# A helical minibinder against a RelE family toxin

The target was a bacterial toxin of the RelE family, and the starting design was an 82-residue minibinder. All structures and binding effects described here came from computation rather than measurement.

Target sequence: MRIKWLRQALLDLDEVESYIARDNPVAAIGVVTKIVKMVSVLEKQPGLGRPGRVPGSKELVIPDTPFIVPYRVKDGLVQVLRVYHTSRRWPDNI

Starting design: NEDDEDIDIFLEDKAKFYEYALRLIEAYENGDSEEKIEKELNKLIEFLEEIIEEAKKKGDDSKKLVKEFIRLFSMVLKLIFQ

The predicted pose of the binder on its target:
Amino acid sequence: MRIKWLRQALLDLDEVESYIARDNPVAAIGVVTKIVKMVSVLEKQPGLGRPGRVPGSKELVIPDTPFIVPYRVKDGLVQVLRVYHTSRRWPDNI
Amino acid sequence: NEDDEDIDIFLEDKAKFYEYALRLIEAYENGDSEEKIEKELNKLIEFLEEIIEEAKKKGDDSKKLVKEFIRLFSMVLKLIFQ
Repeated sequence: MRIKWLRQALLDLDEVESYIARDNPVAAIGVVTKIVKMVSVLEKQPGLGRPGRVPGSKELVIPDTPFIVPYRVKDGLVQVLRVYHTSRRWPDNI
Repeated sequence: NEDDEDIDIFLEDKAKFYEYALRLIEAYENGDSEEKIEKELNKLIEFLEEIIEEAKKKGDDSKKLVKEFIRLFSMVLKLIFQ
């Protein structure tokens, strides 16, 4: 099943890289590629995430990071909805 | 809206960059052959060349975007070959 990153999820991913890169640019790449790796597993295992807070959604927990990836299966696609921090360190509009 | 489409393309190209970077990182971490590592590195470089060629068609406004991809590429190399 193909992965579709929705616009806000792409913006979130960019913000994750930028935020970490202010202090540690190499670590930013490590975190972002780990997020991308876990999302790519959904191509073959779209049911891997836990039930999301929004009905019809699931949440992929990214191991050893504070990041969660809400997604849904719709129109034969795994649609990546967001990438957000489990604490409240990101902007509230996430 | 064309401005939103340009931003979306840039963001999608960054996501593709991370997918190529991941394949290279995994080849290195898994202890794959030098041939396999070089092959994945060449795929990432070819993607960057496509980005640069598209930027040349758009002129000076794309130079900042090219610099961003070159910065990201440099960080991937530091992560792997440090």

The binder met the target with helices 1 and 3. Along helix 1, Asp4 and Asp8 formed salt bridges with target Arg7, Lys14 with target Asp14, and Glu26 with target Lys37. Between them, binder Leu11, Tyr18, Leu22 and Ile25 covered a largely nonpolar surface. On helix 3, Arg71 paired with target Glu17, Glu68 lay near target Asp14 and Glu17, and Leu72, Met75, Lys78 and Leu79 reached across target Pro25, Val26 and Ile29. Each candidate was made by mutating the running best and was compared with it.

## Helix 3 and the charged contacts

The first candidate combined Asp4Glu and Leu72Trp, and the computed verdict was a loss. In helix 3, Trp72 kept the leucine's contacts with target Glu17 and Ile29 and added a hydrogen bond to Glu17, while binder Lys14 gained a salt bridge to that same residue. In helix 1, however, Glu4 lost the bridge to target Arg7. Either that loss or the bulk of tryptophan may have outweighed the gains. The starting design was kept.

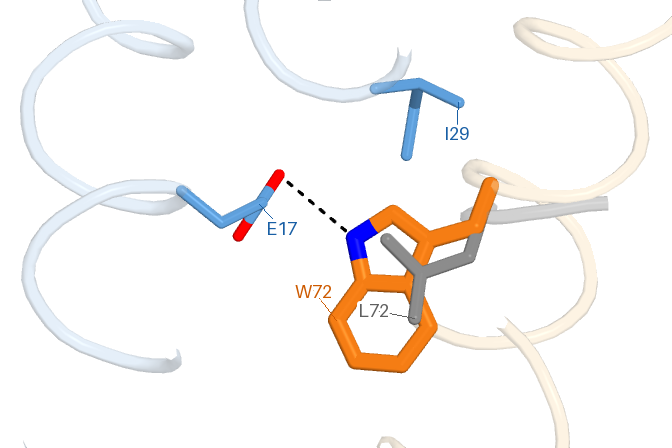
Leu72Trp beside target Glu17 and Ile29, with the old side chain in gray, the new one in orange and target residues in blue. Here and below, any dashes link polar atoms that lie close in one sampled model; the text counts only contacts that most of the models share.

With Leu11Met and Glu26Phe, both in helix 1, predicted affinity fell steeply. Binder Leu11 had rested against target Leu10, Leu11 and Asp14, and Glu26 had paired with target Lys37. The variant could not be placed reliably, so its contacts were unknown. Methionine is more flexible than leucine and phenylalanine cannot form a salt bridge, but neither could be singled out.

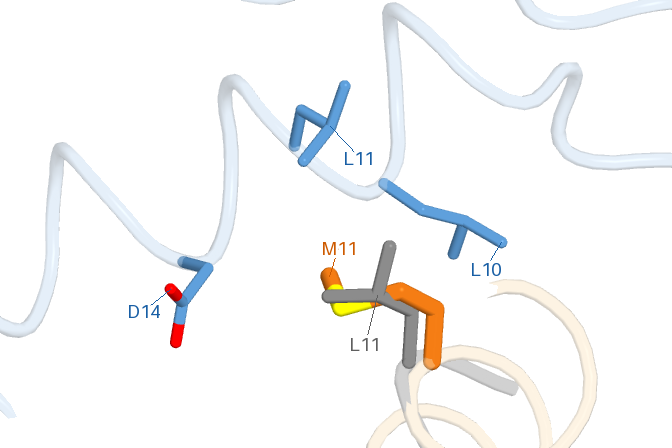
Leu11Met near target Leu10, Leu11 and Asp14, with the variant laid onto the earlier design's pose.

Once Arg71Glu and Leu72Ile were introduced into helix 3, the binder was expected to hold the target far more loosely. Again no dependable arrangement emerged. Arg71 had bridged to target Glu17, so a glutamate there would plausibly have turned attraction into repulsion. Isoleucine, which branches close to the backbone, might also have fitted poorly where leucine had met target Glu17 and Ile29.

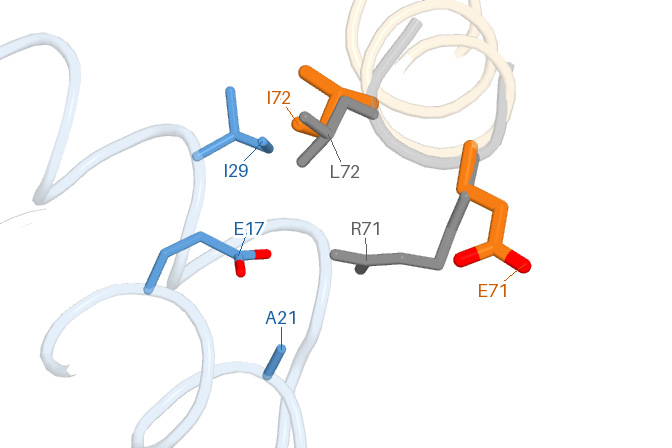
Arg71Glu and Leu72Ile with target Glu17, Ala21 and Ile29.

After Glu68Lys alone, the binder was predicted to bind much more weakly. Glu68, in helix 3, had sat close to the like charges of target Asp14 and Glu17, whereas the lysine made a salt bridge with Asp14. That exchange looked favorable, and the contacts did not explain the result.

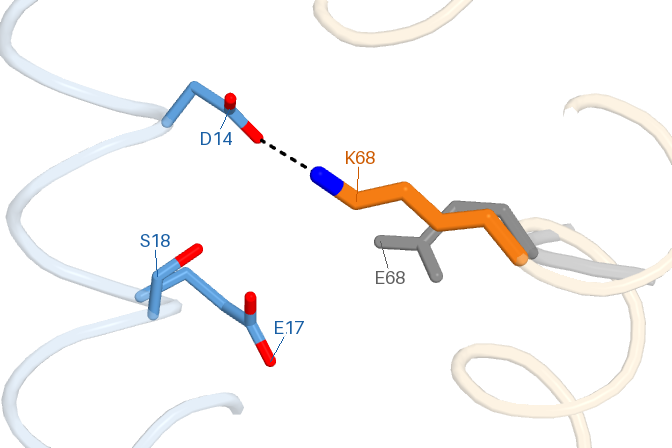
Glu68Lys with target Asp14, Glu17 and Ser18.

Together, Leu72Ile and Val76Tyr pushed modelled binding sharply downward, leaving the binder's position uncertain. Val76, in helix 3, had only grazed target Ile29, and a tyrosine may have been too large for that space. Leu72Ile had now appeared in two heavy losses, though never alone. The starting design remained the running best.

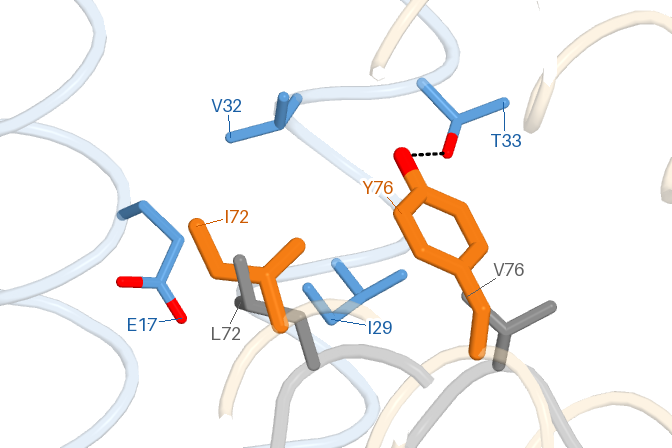
Leu72Ile and Val76Tyr with target Glu17, Ile29, Val32 and Thr33.

## The face around target Leu10 and Asp14

The candidate carrying Leu11Ile and Met75Ser was predicted to bind more tightly than the running best. In helix 1, Ile11 kept the contacts with target Leu10 and Leu11 but left Asp14. In helix 3, the small Ser75 still touched target Pro25 but gave up Ile29, against which binder Val76 now settled. Removing the long methionine may have let helix 3 sit more snugly, although the two effects were not separated. Both mutations were carried forward.

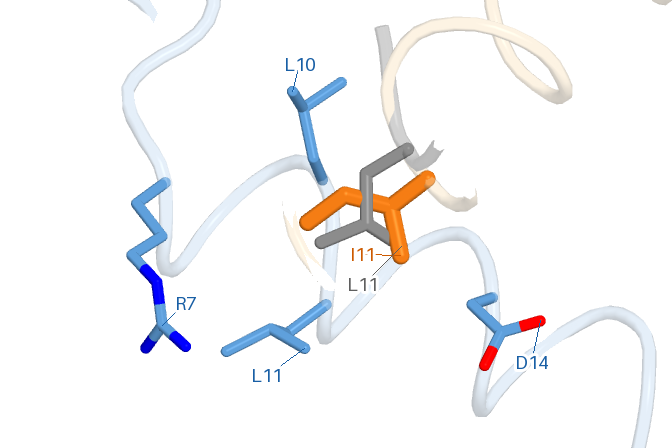
Leu11Ile with target Arg7, Leu10, Leu11 and Asp14.

For Lys14Arg with Glu26Arg, both in helix 1, the computed verdict was a large loss. Arg14 bridged to both target Asp14 and Glu17, where lysine had reached only Asp14. Arg26, however, replaced the salt bridge to target Lys37 with a meeting of positive charges. This reversal seemed the likelier cause, and the pair was dropped.

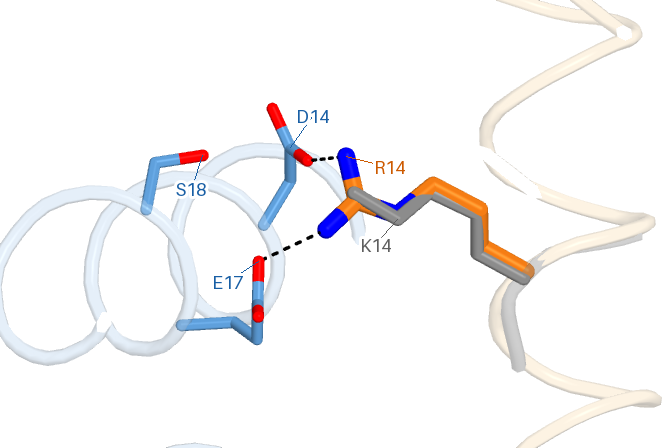
Lys14Arg with target Asp14, Glu17 and Ser18.

Predicted affinity rose with Ala15Leu. The helix 1 alanine had scarcely reached target Leu10, whereas leucine lay against both Leu10 and Trp5, which belongs to a target strand. The longer side chain probably buried nonpolar surface that a methyl group had left uncovered. This candidate became the running best.

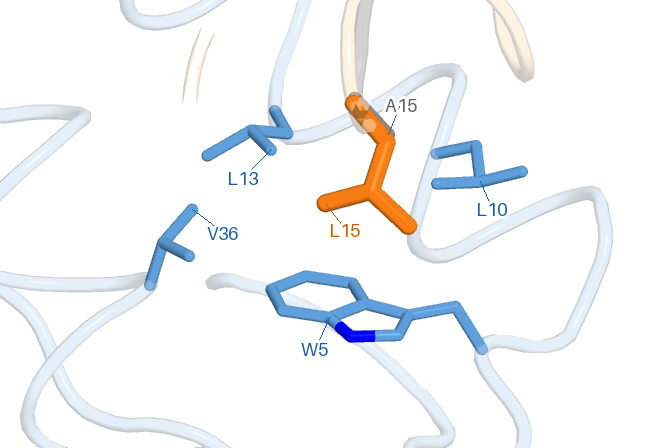
Ala15Leu with target Trp5, Leu10, Leu13 and Val36.

## The rim and the nonpolar stretch of helix 1

With Glu19Gln and Lys78His in place, the binder was expected to hold the target much as before. Position 19, in helix 1, only brushed target Val36 with either side chain. In helix 3, histidine lost most of the contact that lysine had made with target Val26, suggesting that this contact contributed little. Neither mutation was kept.

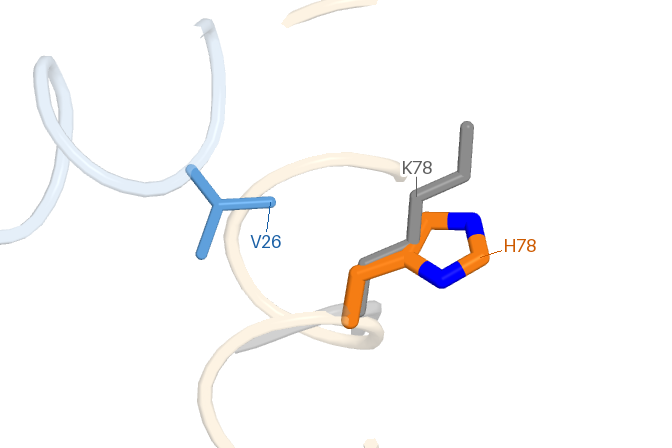
Lys78His beside target Val26.

After Glu19Gln alone, predicted binding was again about the same. Glutamine, like glutamate, made only glancing contact with target Val36, so the charge at this position appeared unimportant. The result also made it unlikely that opposing effects had cancelled in the previous candidate.

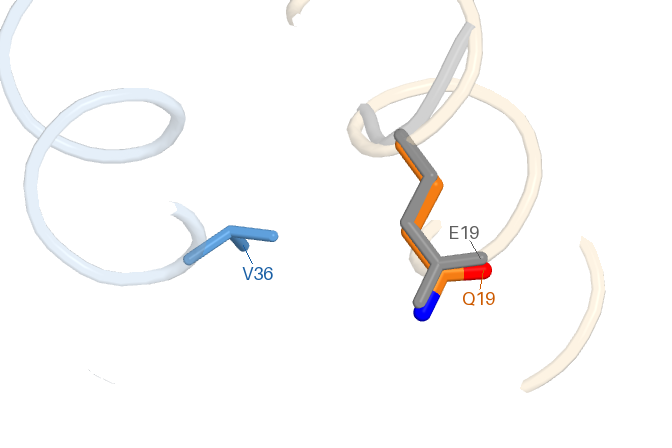
Glu19Gln beside target Val36.

Asp8Glu and Leu15Trp, both in helix 1, together moved modelled binding downward. The longer Glu8 lost the salt bridge to target Arg7, and Trp15 reached the same target residues as leucine had, Trp5 and Leu10. The ring may have crowded the site, or the weakened hold on Arg7 may have been responsible. The pair was discarded.

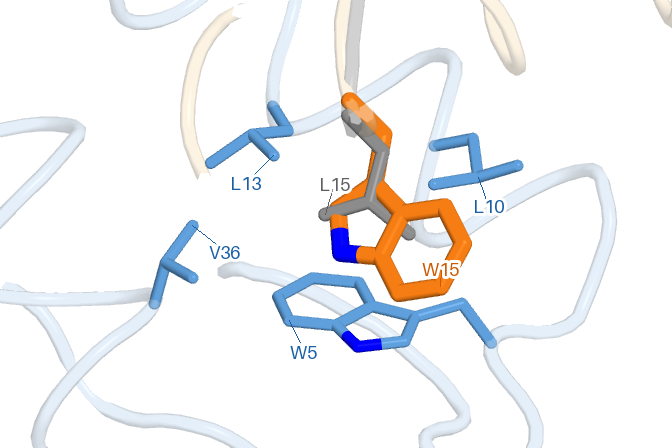
Leu15Trp with target Trp5, Leu10, Leu13 and Val36.

The Asp8Asn candidate was predicted to bind about as tightly as the running best. Asparagine, nearly the same shape as aspartate, replaced the salt bridge to target Arg7 with a hydrogen bond. A short polar partner thus seemed sufficient, even without a charge. Asp8 was retained.

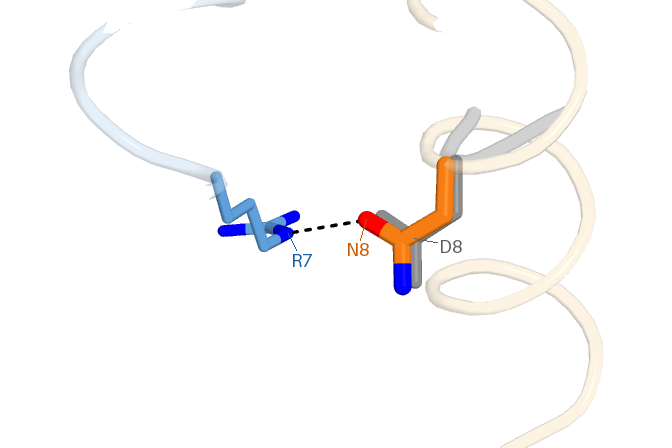
Asp8Asn beside target Arg7.

For Tyr18Leu with Leu22Val, the computed verdict was a gain. Both helix 1 side chains shrank without losing partners. Leu18 still met target Leu13, Val32 and Val36, while Val22 kept target Val36 and Lys37 and added Thr33. Binder Lys14 also gained a salt bridge to target Glu17. The smaller aliphatic pair may have let the helix fit more closely, and both mutations were carried forward.

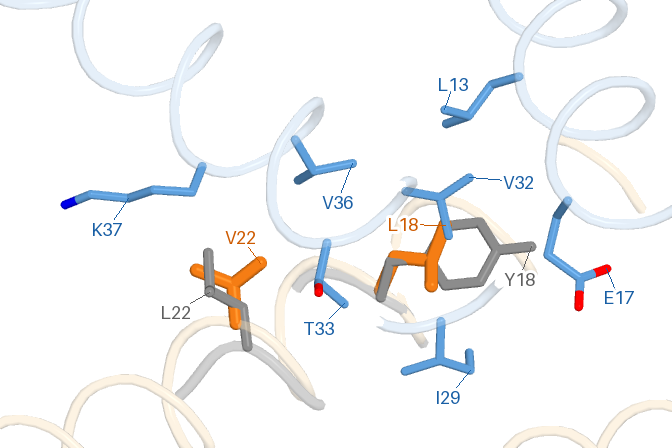
Tyr18Leu and Leu22Val with target Leu13, Glu17, Ile29, Val32, Thr33, Val36 and Lys37.

## The amino-terminal end of helix 1

Predicted affinity stayed about level with Asp4Arg and Glu29Gln. In the running best, Asp4 made only slight contact with target Arg7. Arg4 lay against that residue, and the added contact may have offset the repulsion between like charges. Position 29, further along the helix, had no lasting target contact in either form. Neither mutation was adopted.

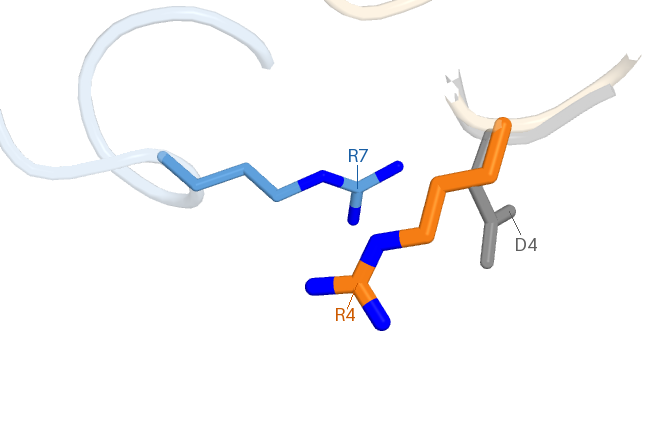
Asp4Arg beside target Arg7.

Once Phe10Tyr and Glu68Lys were introduced, the binder was expected to bind essentially as before. Phe10 had hardly reached target Asp14, and the tyrosine hydroxyl formed a hydrogen bond to it. Lys68 removed the like-charge approach to target Glu17 but found no steady partner. Glu68Lys had earlier brought a large predicted loss, so either the tyrosine compensated or its effect depended on the surrounding design. The running best stood.

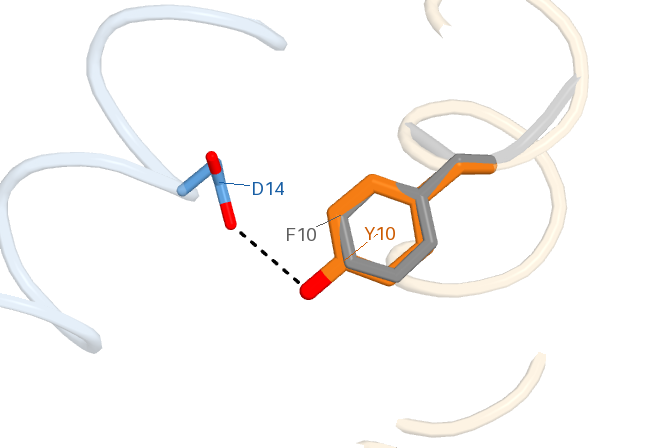
Phe10Tyr beside target Asp14.

After Asp8Tyr, the binder was predicted to bind more loosely. The ring lay against target Arg7 and Leu10, but the salt bridge was gone. Elsewhere, binder Ile11 gained contact with target Asp14, while Lys14 lost its packing against that residue and Leu18 lost target Leu13. Since uncharged asparagine had been tolerated, the likelier problems were bulk and the absence of a polar bond to Arg7. The mutation was dropped.

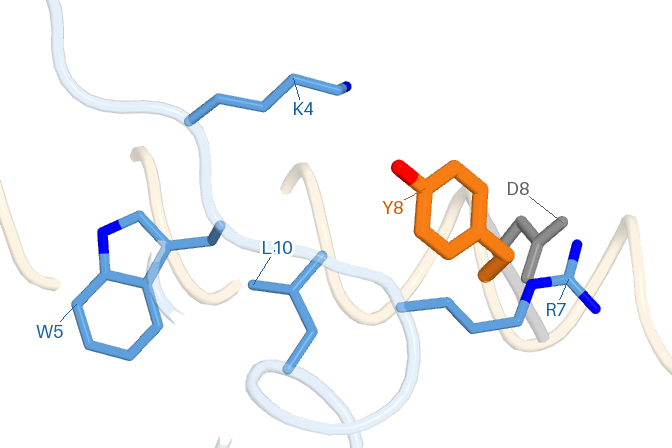
Asp8Tyr with target Lys4, Trp5, Arg7 and Leu10.

Asp4Arg combined with Ile11Leu moved modelled binding in neither direction. Arg4 again rested against target Arg7 despite their shared charge. The restored binder Leu11 regained target Asp14 while keeping target Leu10 and Leu11. Neither added contact appeared to help, and the running best was unchanged.

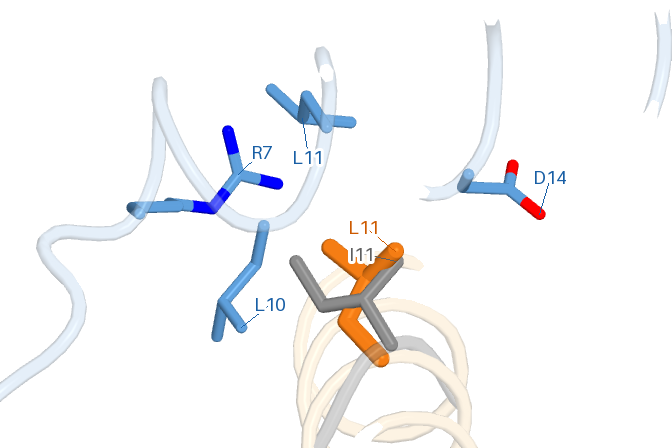
Ile11Leu, from the paired candidate, with target Arg7, Leu10, Leu11 and Asp14.

The candidate with Ile11Leu alone was predicted to bind about as tightly as the running best, despite the renewed contact with target Asp14. The two isomers were therefore interchangeable in this setting. That hinted that Met75Ser had driven their earlier joint gain, although the design had changed in the meantime. Ile11 was kept.

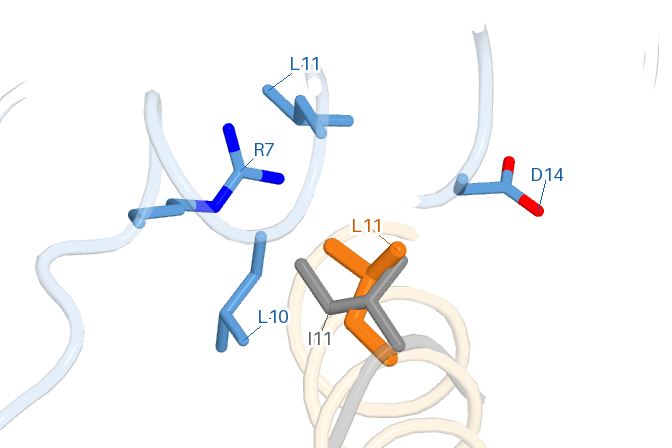
Ile11Leu alone with target Arg7, Leu10, Leu11 and Asp14.

## What the target asked of a binder

The best design overall carried Leu11Ile, Ala15Leu, Tyr18Leu, Leu22Val and Met75Ser. It was predicted to bind far better than the starting design, with a confidently modelled interface.

Final design: NEDDEDIDIFIEDKLKFLEYAVRLIEAYENGDSEEKIEKELNKLIEFLEEIIEEAKKKGDDSKKLVKEFIRLFSSVLKLIFQ

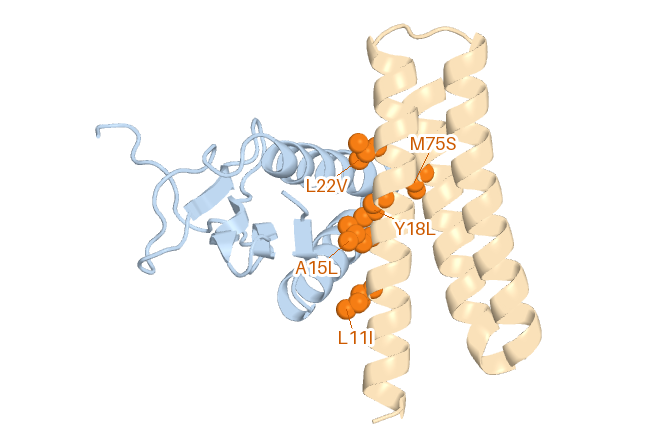
The final complex, with the target in pale blue, the binder in pale orange and the side chains that differ from the start as orange spheres.

The predictions favored an aliphatic ridge along binder helix 1: isoleucine or leucine at 11, leucine at 15 and 18, and valine at 22, covering target Trp5, Leu10, Leu11, Leu13, Val32 and Val36. Of these, only Ala15Leu showed a gain on its own. On helix 3, the favored arrangement kept Leu72 against target Glu17, with a small Ser75 and Val76 over target Pro25 and Ile29, and Leu79 against target Val26.

Around this core, the predictions favored a short polar residue at 8 for target Arg7, positive side chains at 14 and 71 for target Asp14 and Glu17, and glutamate at 26 for target Lys37. Positions 4, 19, 29 and 78 appeared tolerant of some change. Tyrosine at 8 was disfavored, as were candidates that reversed the charge at 26 or 71 or put large rings at 15, 26, 72 or 76, although each of those carried a second mutation. Lysine at 68 brought no predicted benefit in either setting, a reason to avoid judging a mutation by charge pairing alone.